Engineer: What surface does this minibinder cover on its target, a magnesium chelatase domain-containing protein from Francisella?

Target: MPGLSILGLPEAAVKESKDRVRSAIINSGFNFPNKRITINLAPADLPKSSGRFDLPIALGILYASGQVNIVENIDEYEFAGELSLSGELRKISSAIPMAIKCVEENKKLIVPTQNNKEIGLVESVKAYGFDSLNEVVEFLYGTKKEPIKPSVEIDFAKLYQDLEDVKGQYQAKRAL

Starting binder: NDGREIHLFPITIIDPDDDGDPDDPGLVVVVAAIKDGDVERARIYPLLIRGVASLSNAEVVAKARAGVDEAMRAERQ

In silico complex, binder last:
């Protein structure tokens, strides 16, 4: 039977996520495949913050169905975003720690526009804010988008002082 | 093992009317949800897996895990 199946979990446990993703795909002007779509969870646990994976799961379905071409540099990005039924991206919680991890792992970040201000607080992050699933797809296809701009200026005088104060404590770590 | 939990969502699309060549590579798009302490984010790994139409769900998961592990190792170099 055509339709979306998330194996390893009861239908009731995944219904809302499936409804959001399906509706967002359709309302963004894509086809929801009239084929059997199987998602196998491994391990068979849902992440606790399930809504933020709506965006990457929707993108995954679009790629797997051939509606969107897989771009060569897709592995450079990390994704988070909840999708409304209309395909709009909704603000996620805890965006600053996520952005810090992206900097540490040299990844680019795709998030909802409503997270731009807090993401801009993170030094050196390469991140892009979007309002909808369709905007993310267009960006991945090559539509130009400016990265999220820094929200604060770096206080170089304080940074230099902090390095001098800590330099003696970090001498044992220079072998790193 | 780097202390992160990685949950995989291998996405396969099967046409029930397609008899499929079992040797053909099939596209499996893996959404990898990475839990690093309380921080959760996702990556997308498109994989070509030989004979995916004839694999059991457990076999798809095992191959997706191996492919993602290889890709993540390459990223850290």
């Amino acid at each position: 039977m055509p339709g979306l199946s998330i194996l390893g979990l009861p239908e009731a446990a995944v219904k809302e996520s499936k409804d959001r993703v399906r509706s967002a795909i359709i309302n963004s002007g894509f086809n929801f495949p009239n084929k059997r779509i199987t998602i196998n969870l491994a391990p068979a646990d849902l992440p606790k913050s399930s809504g933020r994976f709506d965006l990457p799961i929707a993108l995954g379905i679009l790629y797997a169905s051939g509606q969107v071409n897989i771009v060569e540099n897709i592995d450079e990005y990390e994704f988070a975003g909840e999708l409304s039924l209309s395909g709009e991206l909704r603000k996620i919680s805890s965006a600053i720690p996520m952005a810090i991890k992206c900097v540490e792992e040299n990844k680019k970040l795709i998030v909802p526009t409503q997270n731009n201000k807090e993401i801009g607080l993170v030094e050196s992050v390469k991140a892009y804010g979007f309002d909808s699933l369709n905007e993310v797809v267009e960006f991945l296809y090559g539509t130009k988008k400016e990265p999220i701009k820094p929200s604060v200026e770096i206080d170089f005088a304080k940074l230099y002082q902090d390095l001098e104060d800590v330099k003696g404590q970090y001498q044992a770590k220079r072998a790193l | 093992n780097d202390g992160r939990e990685i949950h995989l969502f291998p996405i396969t699309i099967i046409d029930p009317d397609d008899d499929g060549d079992p040797d053909d590579p099939g596209l499996v798009v893996v959404v990898a949800a990475i839990k690093d302490g309380d921080v959760e984010r996702a990556r997308i790994y498109p994989l070509l897996i030989r004979g995916v139409a004839s694999l059991s769900n457990a076999e798809v998961v095992a191959k997706a895990r191996a492919g993602v592990d290889e890709a993540m190792r390459a990223e850290r170099q």

Analyst: It covers a largely nonpolar helical face between two strand edges. The binder's first strand pairs with the target's Arg36 to Ala42, and its third with target Phe79, beside the charged Glu78, Lys101 and Glu105. All structures and changes in binding here are computed, not measured.

Engineer: What do Ile11Val, Asp15Pro and Ile44Thr do to the binder?

Analyst: Predicted affinity falls sharply, and the mutant has no reliable pose. Ile11 originally rests on target Ile39, Gly60 and Ile61, Asp15 on Lys35, and Ile44 on a patch including Leu59 and Phe79. Shrinking both isoleucines may weaken the nonpolar core, though the proline could also contribute. The start remains the incumbent.

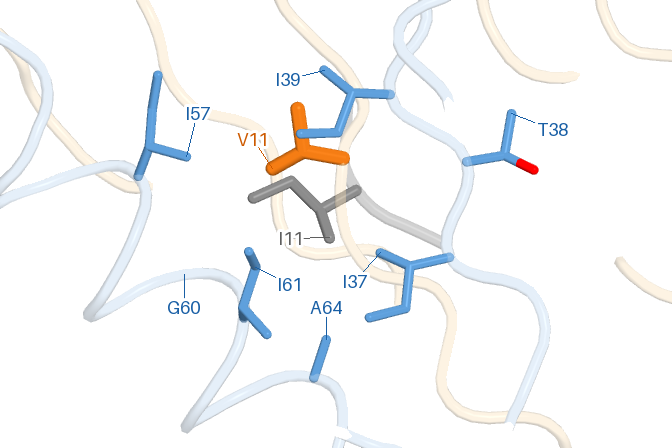
Ile11Val, overlaid on the earlier pose, near target Ile39, Gly60 and Ile61, with the old side chain gray, the new orange and target residues blue. Only one of the repeated predictions is pictured each time, with dashes for its possible hydrogen bonds; only those that persist from model to model count as bonds in the text.

Engineer: And Pro46Met?

Analyst: Predicted binding is essentially unchanged, so proline stays. This third-strand position keeps target Ile70 and swaps Ile74 for Tyr63, while binder Leu27 and Ile44 lose contacts there. Packing seems merely redistributed.

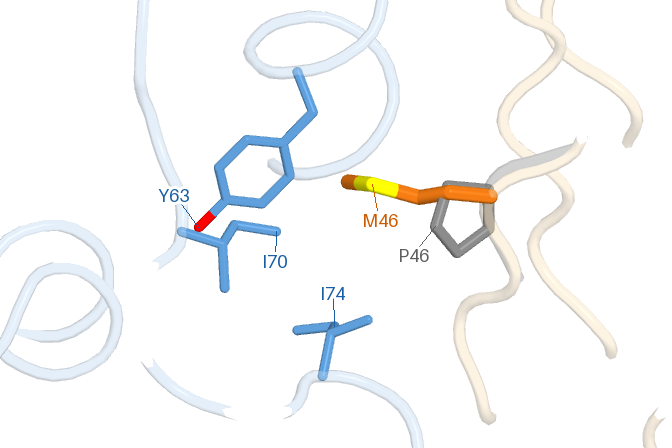
Pro46Met with target Tyr63, Ile70 and Ile74.

Engineer: What about His7Met, Ala42Asn and Arg43Lys?

Analyst: The mutant ranks lower and is dropped. Met7 only grazes the target loop where histidine met Pro43 and Asp45. Asn42 adds a hydrogen bond to target Phe79's backbone but leaves Phe53, and Lys43 lacks arginine's salt bridges to Glu78 and Glu105. Any of these could matter.

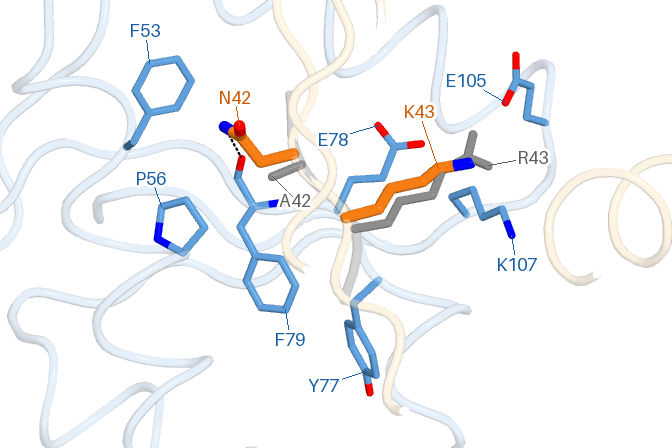
Ala42Asn and Arg43Lys with target Phe53, Glu78, Phe79 and Glu105.

Engineer: How does Glu40Asp fare?

Analyst: Predicted affinity holds steady, and glutamate stays. The shorter acid on the third strand loses target Pro47 and the hydrogen bonds to Ser49, but sits against Arg52 and Phe53. Those bonds appear dispensable.

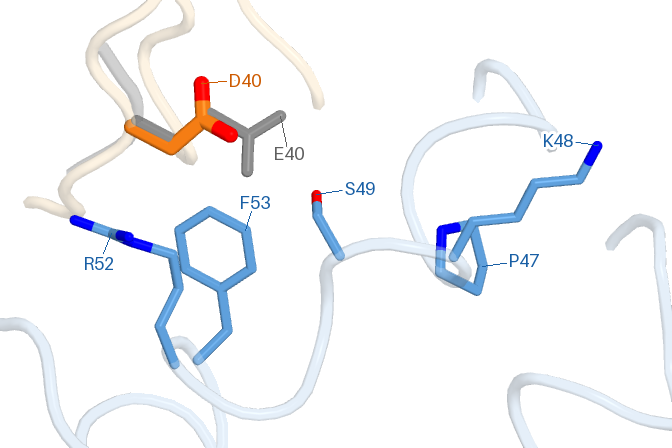
Glu40Asp with target Pro47, Ser49, Arg52 and Phe53.

Engineer: And Phe9Met, on the first strand?

Analyst: Predicted affinity rises, making this mutant the incumbent. Methionine keeps target Ile39, Leu41 and Ile57 and exchanges Pro47 for Phe53. A flexible nonpolar chain probably fits this pocket better than a rigid ring.

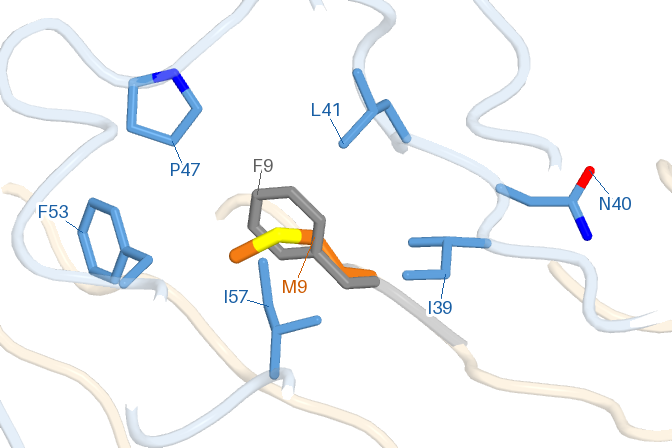
Phe9Met with target Ile39, Leu41, Pro47, Phe53 and Ile57.

Engineer: Does Ile13Leu change anything?

Analyst: Predicted binding is about the same, so it is not kept. Leucine retains target Lys35, Ile37, Ala64 and Ser65 and adds Pro33. Either branching pattern seems to suit this spot.

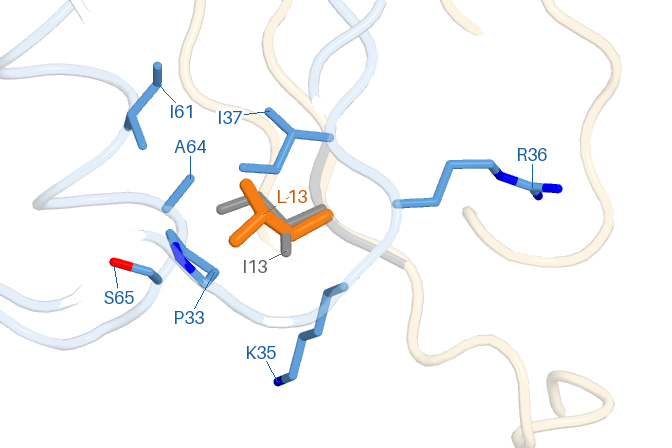
Ile13Leu with target Pro33, Lys35, Ile37, Ala64 and Ser65.

Engineer: What of Met9Phe, Asp15Gly and Glu75Lys?

Analyst: They are expected to hurt, and the incumbent stands. Phe9 loses target Phe53 and Ile57, and Gly15 scarcely reaches Lys35. On the binder's helix, Lys75 bridges to target Asp75 instead of repelling it, but forfeits the bridge to Lys107. Undoing Phe9Met plausibly explains some of the decline.

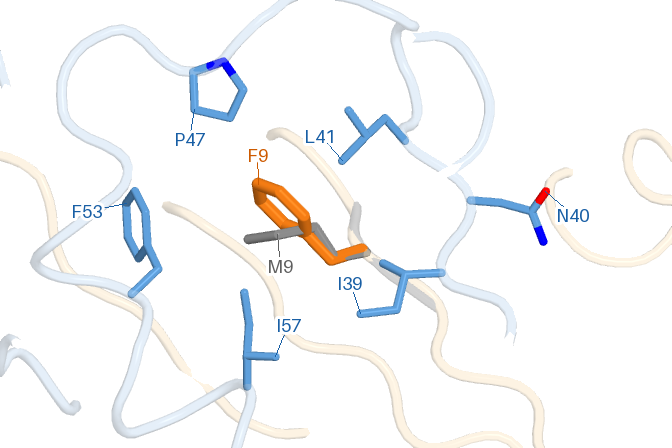
Met9Phe with target Ile39, Leu41, Pro47, Phe53 and Ile57.

Engineer: And Ile11Ser alone?

Analyst: The modelled interface deteriorates, so isoleucine stays. Small, polar serine cannot reproduce the packing against target Ile39, Gly60 and Ile61. Binder Leu8 and Pro10 also lose their backbone hydrogen bonds, suggesting that this side chain steadies the strand pairing.

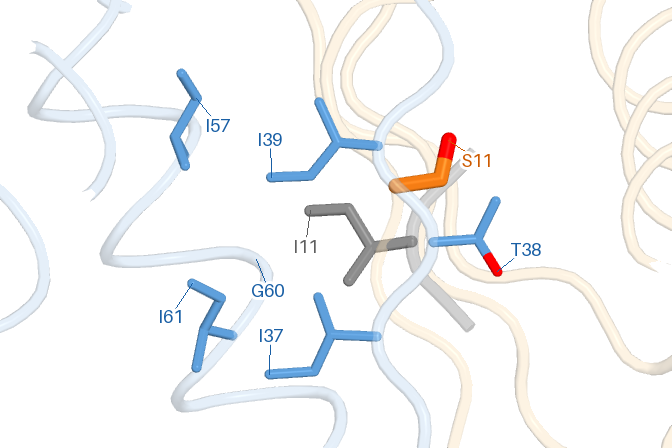
Ile11Ser with target Ile39, Gly60 and Ile61.

Engineer: How about His7Asn, Val29Phe and Arg65Asn?

Analyst: Predicted binding is reduced, and none is kept. Asn7 still meets target Pro43. On the second strand, Phe29 trades target Gly60 for Ile70, while helix residue Asn65 loses arginine's hydrogen bond to target Ala42's backbone. The ring may be too bulky, but its effect is not isolated.

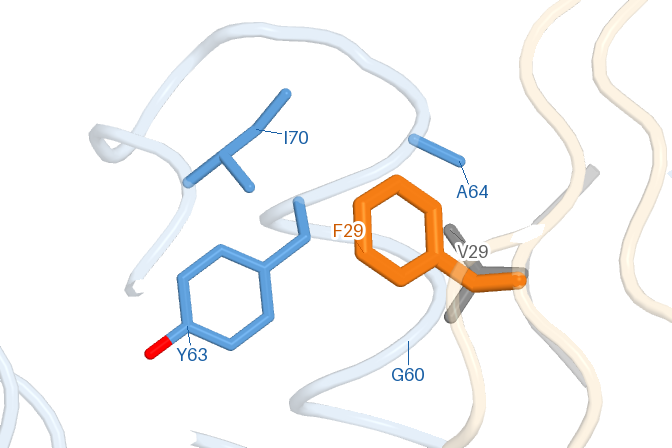
Val29Phe with target Gly60, Tyr63, Ala64 and Ile70.

Engineer: What happens with Ala42Ser, Arg43Lys and Ile44Tyr?

Analyst: This mutant ranks far lower and is discarded. Ser42 loses the backbone pairing with target Phe79, though it still hydrogen-bonds there. Lys43 forms neither glutamate bridge, and Tyr44 leaves target Leu59 while gaining Ile70 and a hydrogen bond to Pro56's backbone. Together they may unsettle the third strand.

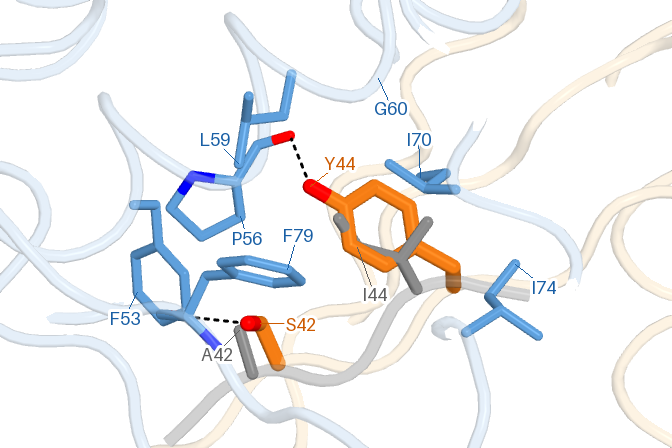
Ile44Tyr and Ala42Ser with target Pro56, Leu59, Ile70 and Phe79.

Engineer: And Leu8Ile?

Analyst: There is no real change in predicted affinity, and leucine stays. Isoleucine keeps the backbone bond to target Ala42 and adds packing there. Binder Met9 loses target Phe53, so that contact alone may not explain methionine's advantage.

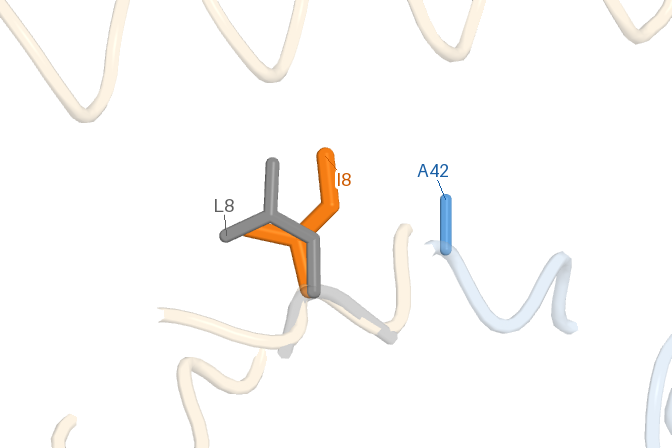
Leu8Ile with target Ala42.

Engineer: What do Val29Ile, Ala42Gly and Arg43Lys do?

Analyst: The modelled interface deteriorates greatly, so the incumbent remains. Ile29 keeps valine's partners. Gly42 pairs with target Phe79 but has no methyl for Phe53 and Pro56, and Lys43 bridges only to Glu105. Lost packing and a floppier strand are plausible causes, though lysine may share responsibility.

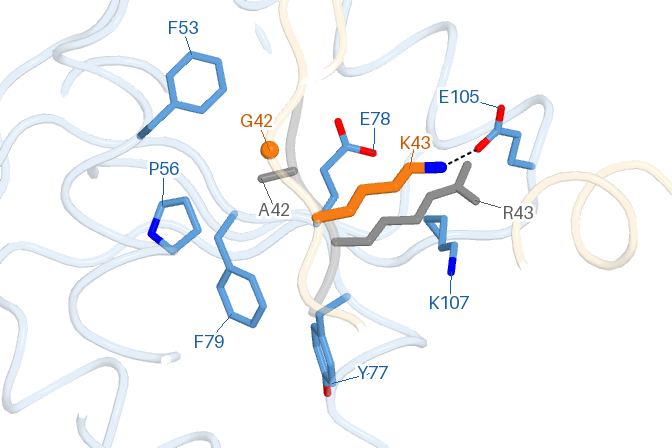
Arg43Lys and Ala42Gly with target Phe53, Pro56, Glu78 and Glu105.

Engineer: And Pro10Val, Ile13Leu and Ile14Thr?

Analyst: Predicted binding is roughly unchanged, and they are left out. Val10 and Thr14 keep the backbone bonds to target Asn40 and Arg36, while Leu13 exchanges Lys35 for Pro33. Pairing uses main-chain atoms, which may explain the tolerance.

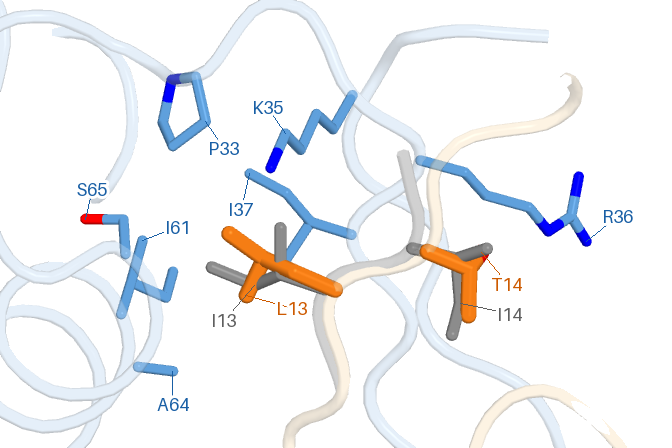
Ile13Leu and Ile14Thr with target Pro33, Lys35, Arg36 and Ile37.

Engineer: How do His7Tyr, Ile13Val and Glu40Leu fare?

Analyst: The modelled interface improves, and all three join Met9 in the incumbent. Tyr7 extends from target Pro43 to Asp45 and Leu46, which binder Ala33 now also touches. Val13 keeps isoleucine's partners, and Leu40 replaces glutamate's hydrogen bonds with packing on target Ser49 and Arg52. Better coverage of this loop may help, but no substitution can be credited alone.

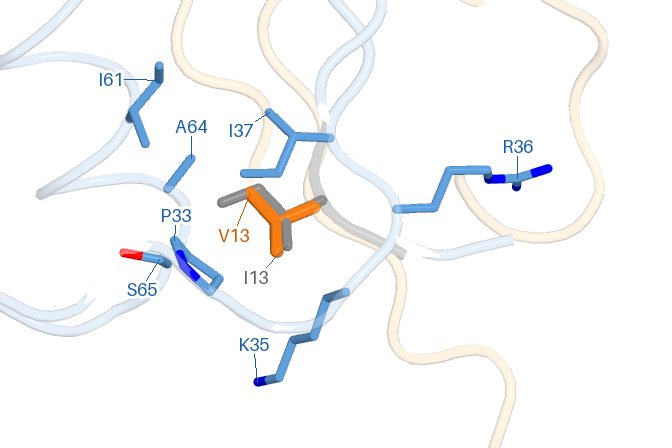
Ile13Val with target Lys35, Ile37, Ala64 and Ser65.

Engineer: What about Leu8Gly, Ile34Leu and Asp36Leu?

Analyst: Predicted affinity falls steeply, and the incumbent stands. Gly8 loses the backbone bond to target Ala42, and second-strand Leu36 cannot keep aspartate's salt bridge to Lys101. Position 34 hardly reaches target Glu78 either way. A looser strand and the missing charge could both contribute.

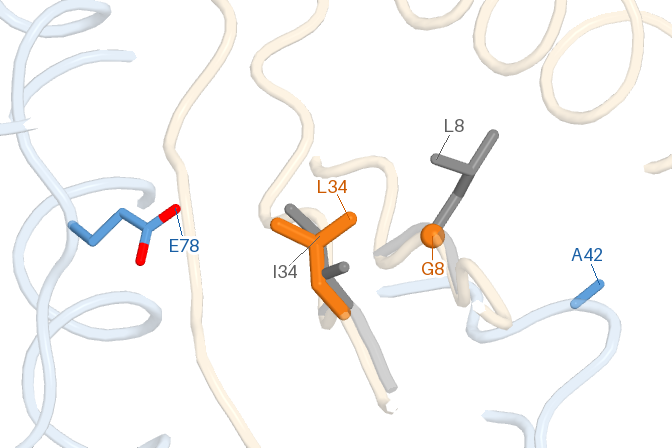
Leu8Gly and Ile34Leu with target Ala42 and Glu78.

Engineer: And Ile44Met?

Analyst: Predicted binding stays level, so isoleucine remains. Methionine retains target Pro56, Leu59 and Phe79, exchanging Ile74 for Tyr63. The patch apparently accepts another nonpolar chain of similar size.

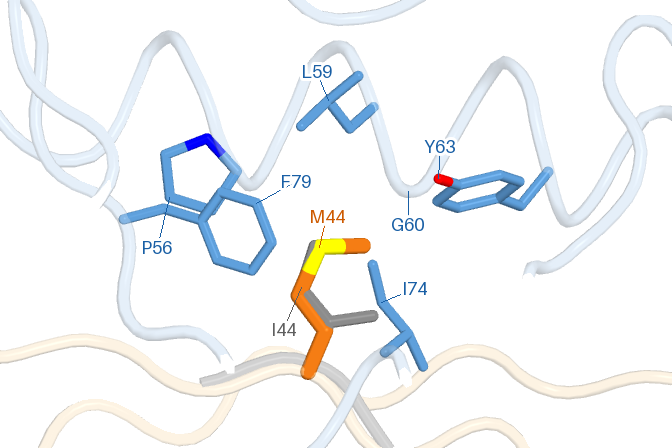
Ile44Met with target Pro56, Leu59, Tyr63, Ile74 and Phe79.

Engineer: What does Pro10Val do by itself?

Analyst: It is expected neither to help nor to hurt, and proline stays. Valine loses the packing on target Asn40 but preserves the backbone bond, which seems the more important contact.

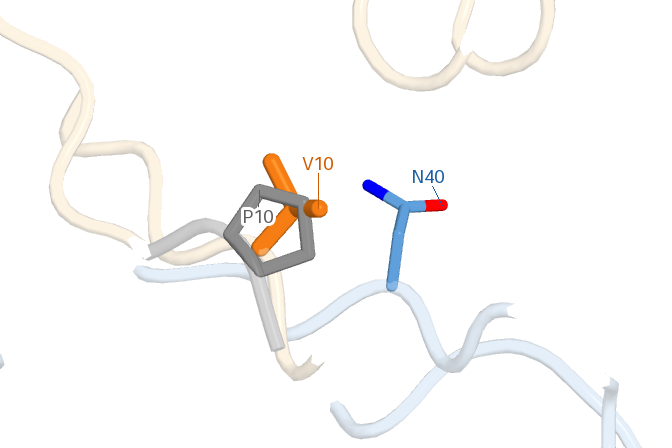
Pro10Val with target Asn40.

Engineer: And Leu40Met, Ala42Asn and Arg43Lys?

Analyst: The mutant ranks lower and is dropped. Met40 moves from target Ser49 and Arg52 to Pro47 and Phe53. Asn42 keeps alanine's contacts and adds a hydrogen bond, while Lys43 loses both glutamate bridges. That loss is a likely cause, but Arg43Lys always accompanies a substitution at position 42, so their effects cannot be separated.

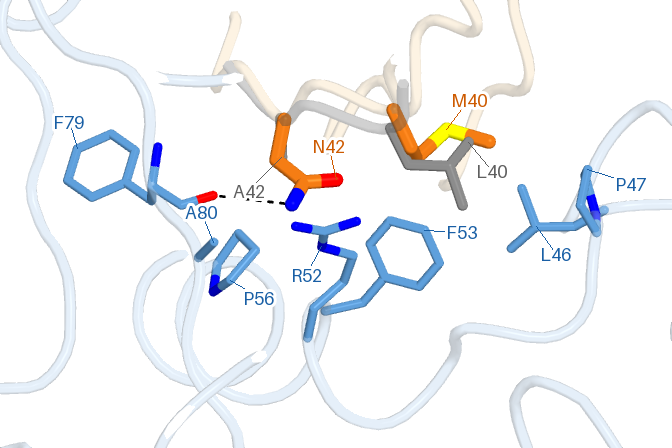
Ala42Asn and Leu40Met with target Pro47, Arg52, Phe53 and Phe79.

Engineer: Which design is best overall?

Analyst: The one carrying His7Tyr, Phe9Met, Ile13Val and Glu40Leu. It ranks higher than the start, and its interface is confidently predicted.

Its sequence is: NDGREIYLMPITVIDPDDDGDPDDPGLVVVVAAIKDGDVLRARIYPLLIRGVASLSNAEVVAKARAGVDEAMRAERQ

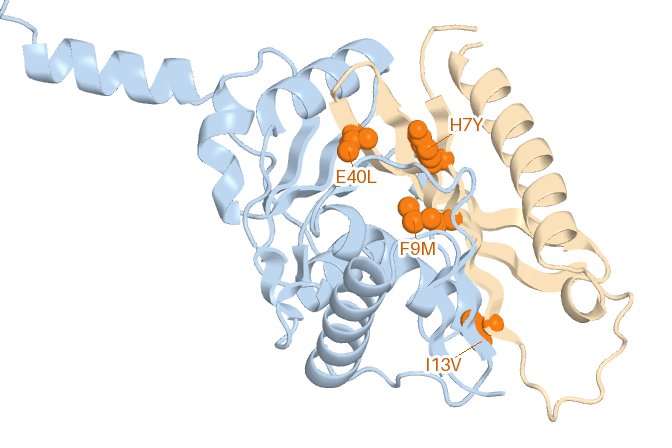
The whole final complex, with the target pale blue, the binder pale orange and side chains that differ from the start as orange spheres.

Engineer: So what does this target want from a binder?

Analyst: The predictions favor backbone pairing along both target strand edges, with nonpolar side chains between them. On the binder, that means flexible methionine at 9, isoleucine at 11, a branched nonpolar residue at 13, and isoleucine or methionine at 44. Tyr7 and Leu40, against the target loop, are favored as a group with Val13. Positions 10 and 46 tolerate some variation.

With less certainty, they favor keeping compact Val29 and Ala42, with Arg43 facing target Glu78 and Glu105, and Asp36 facing Lys101. They argue against a small polar residue at 11 and, from combined substitutions only, against glycine in the pairing strands, threonine or tyrosine at 44, and changing 42 and 43 together.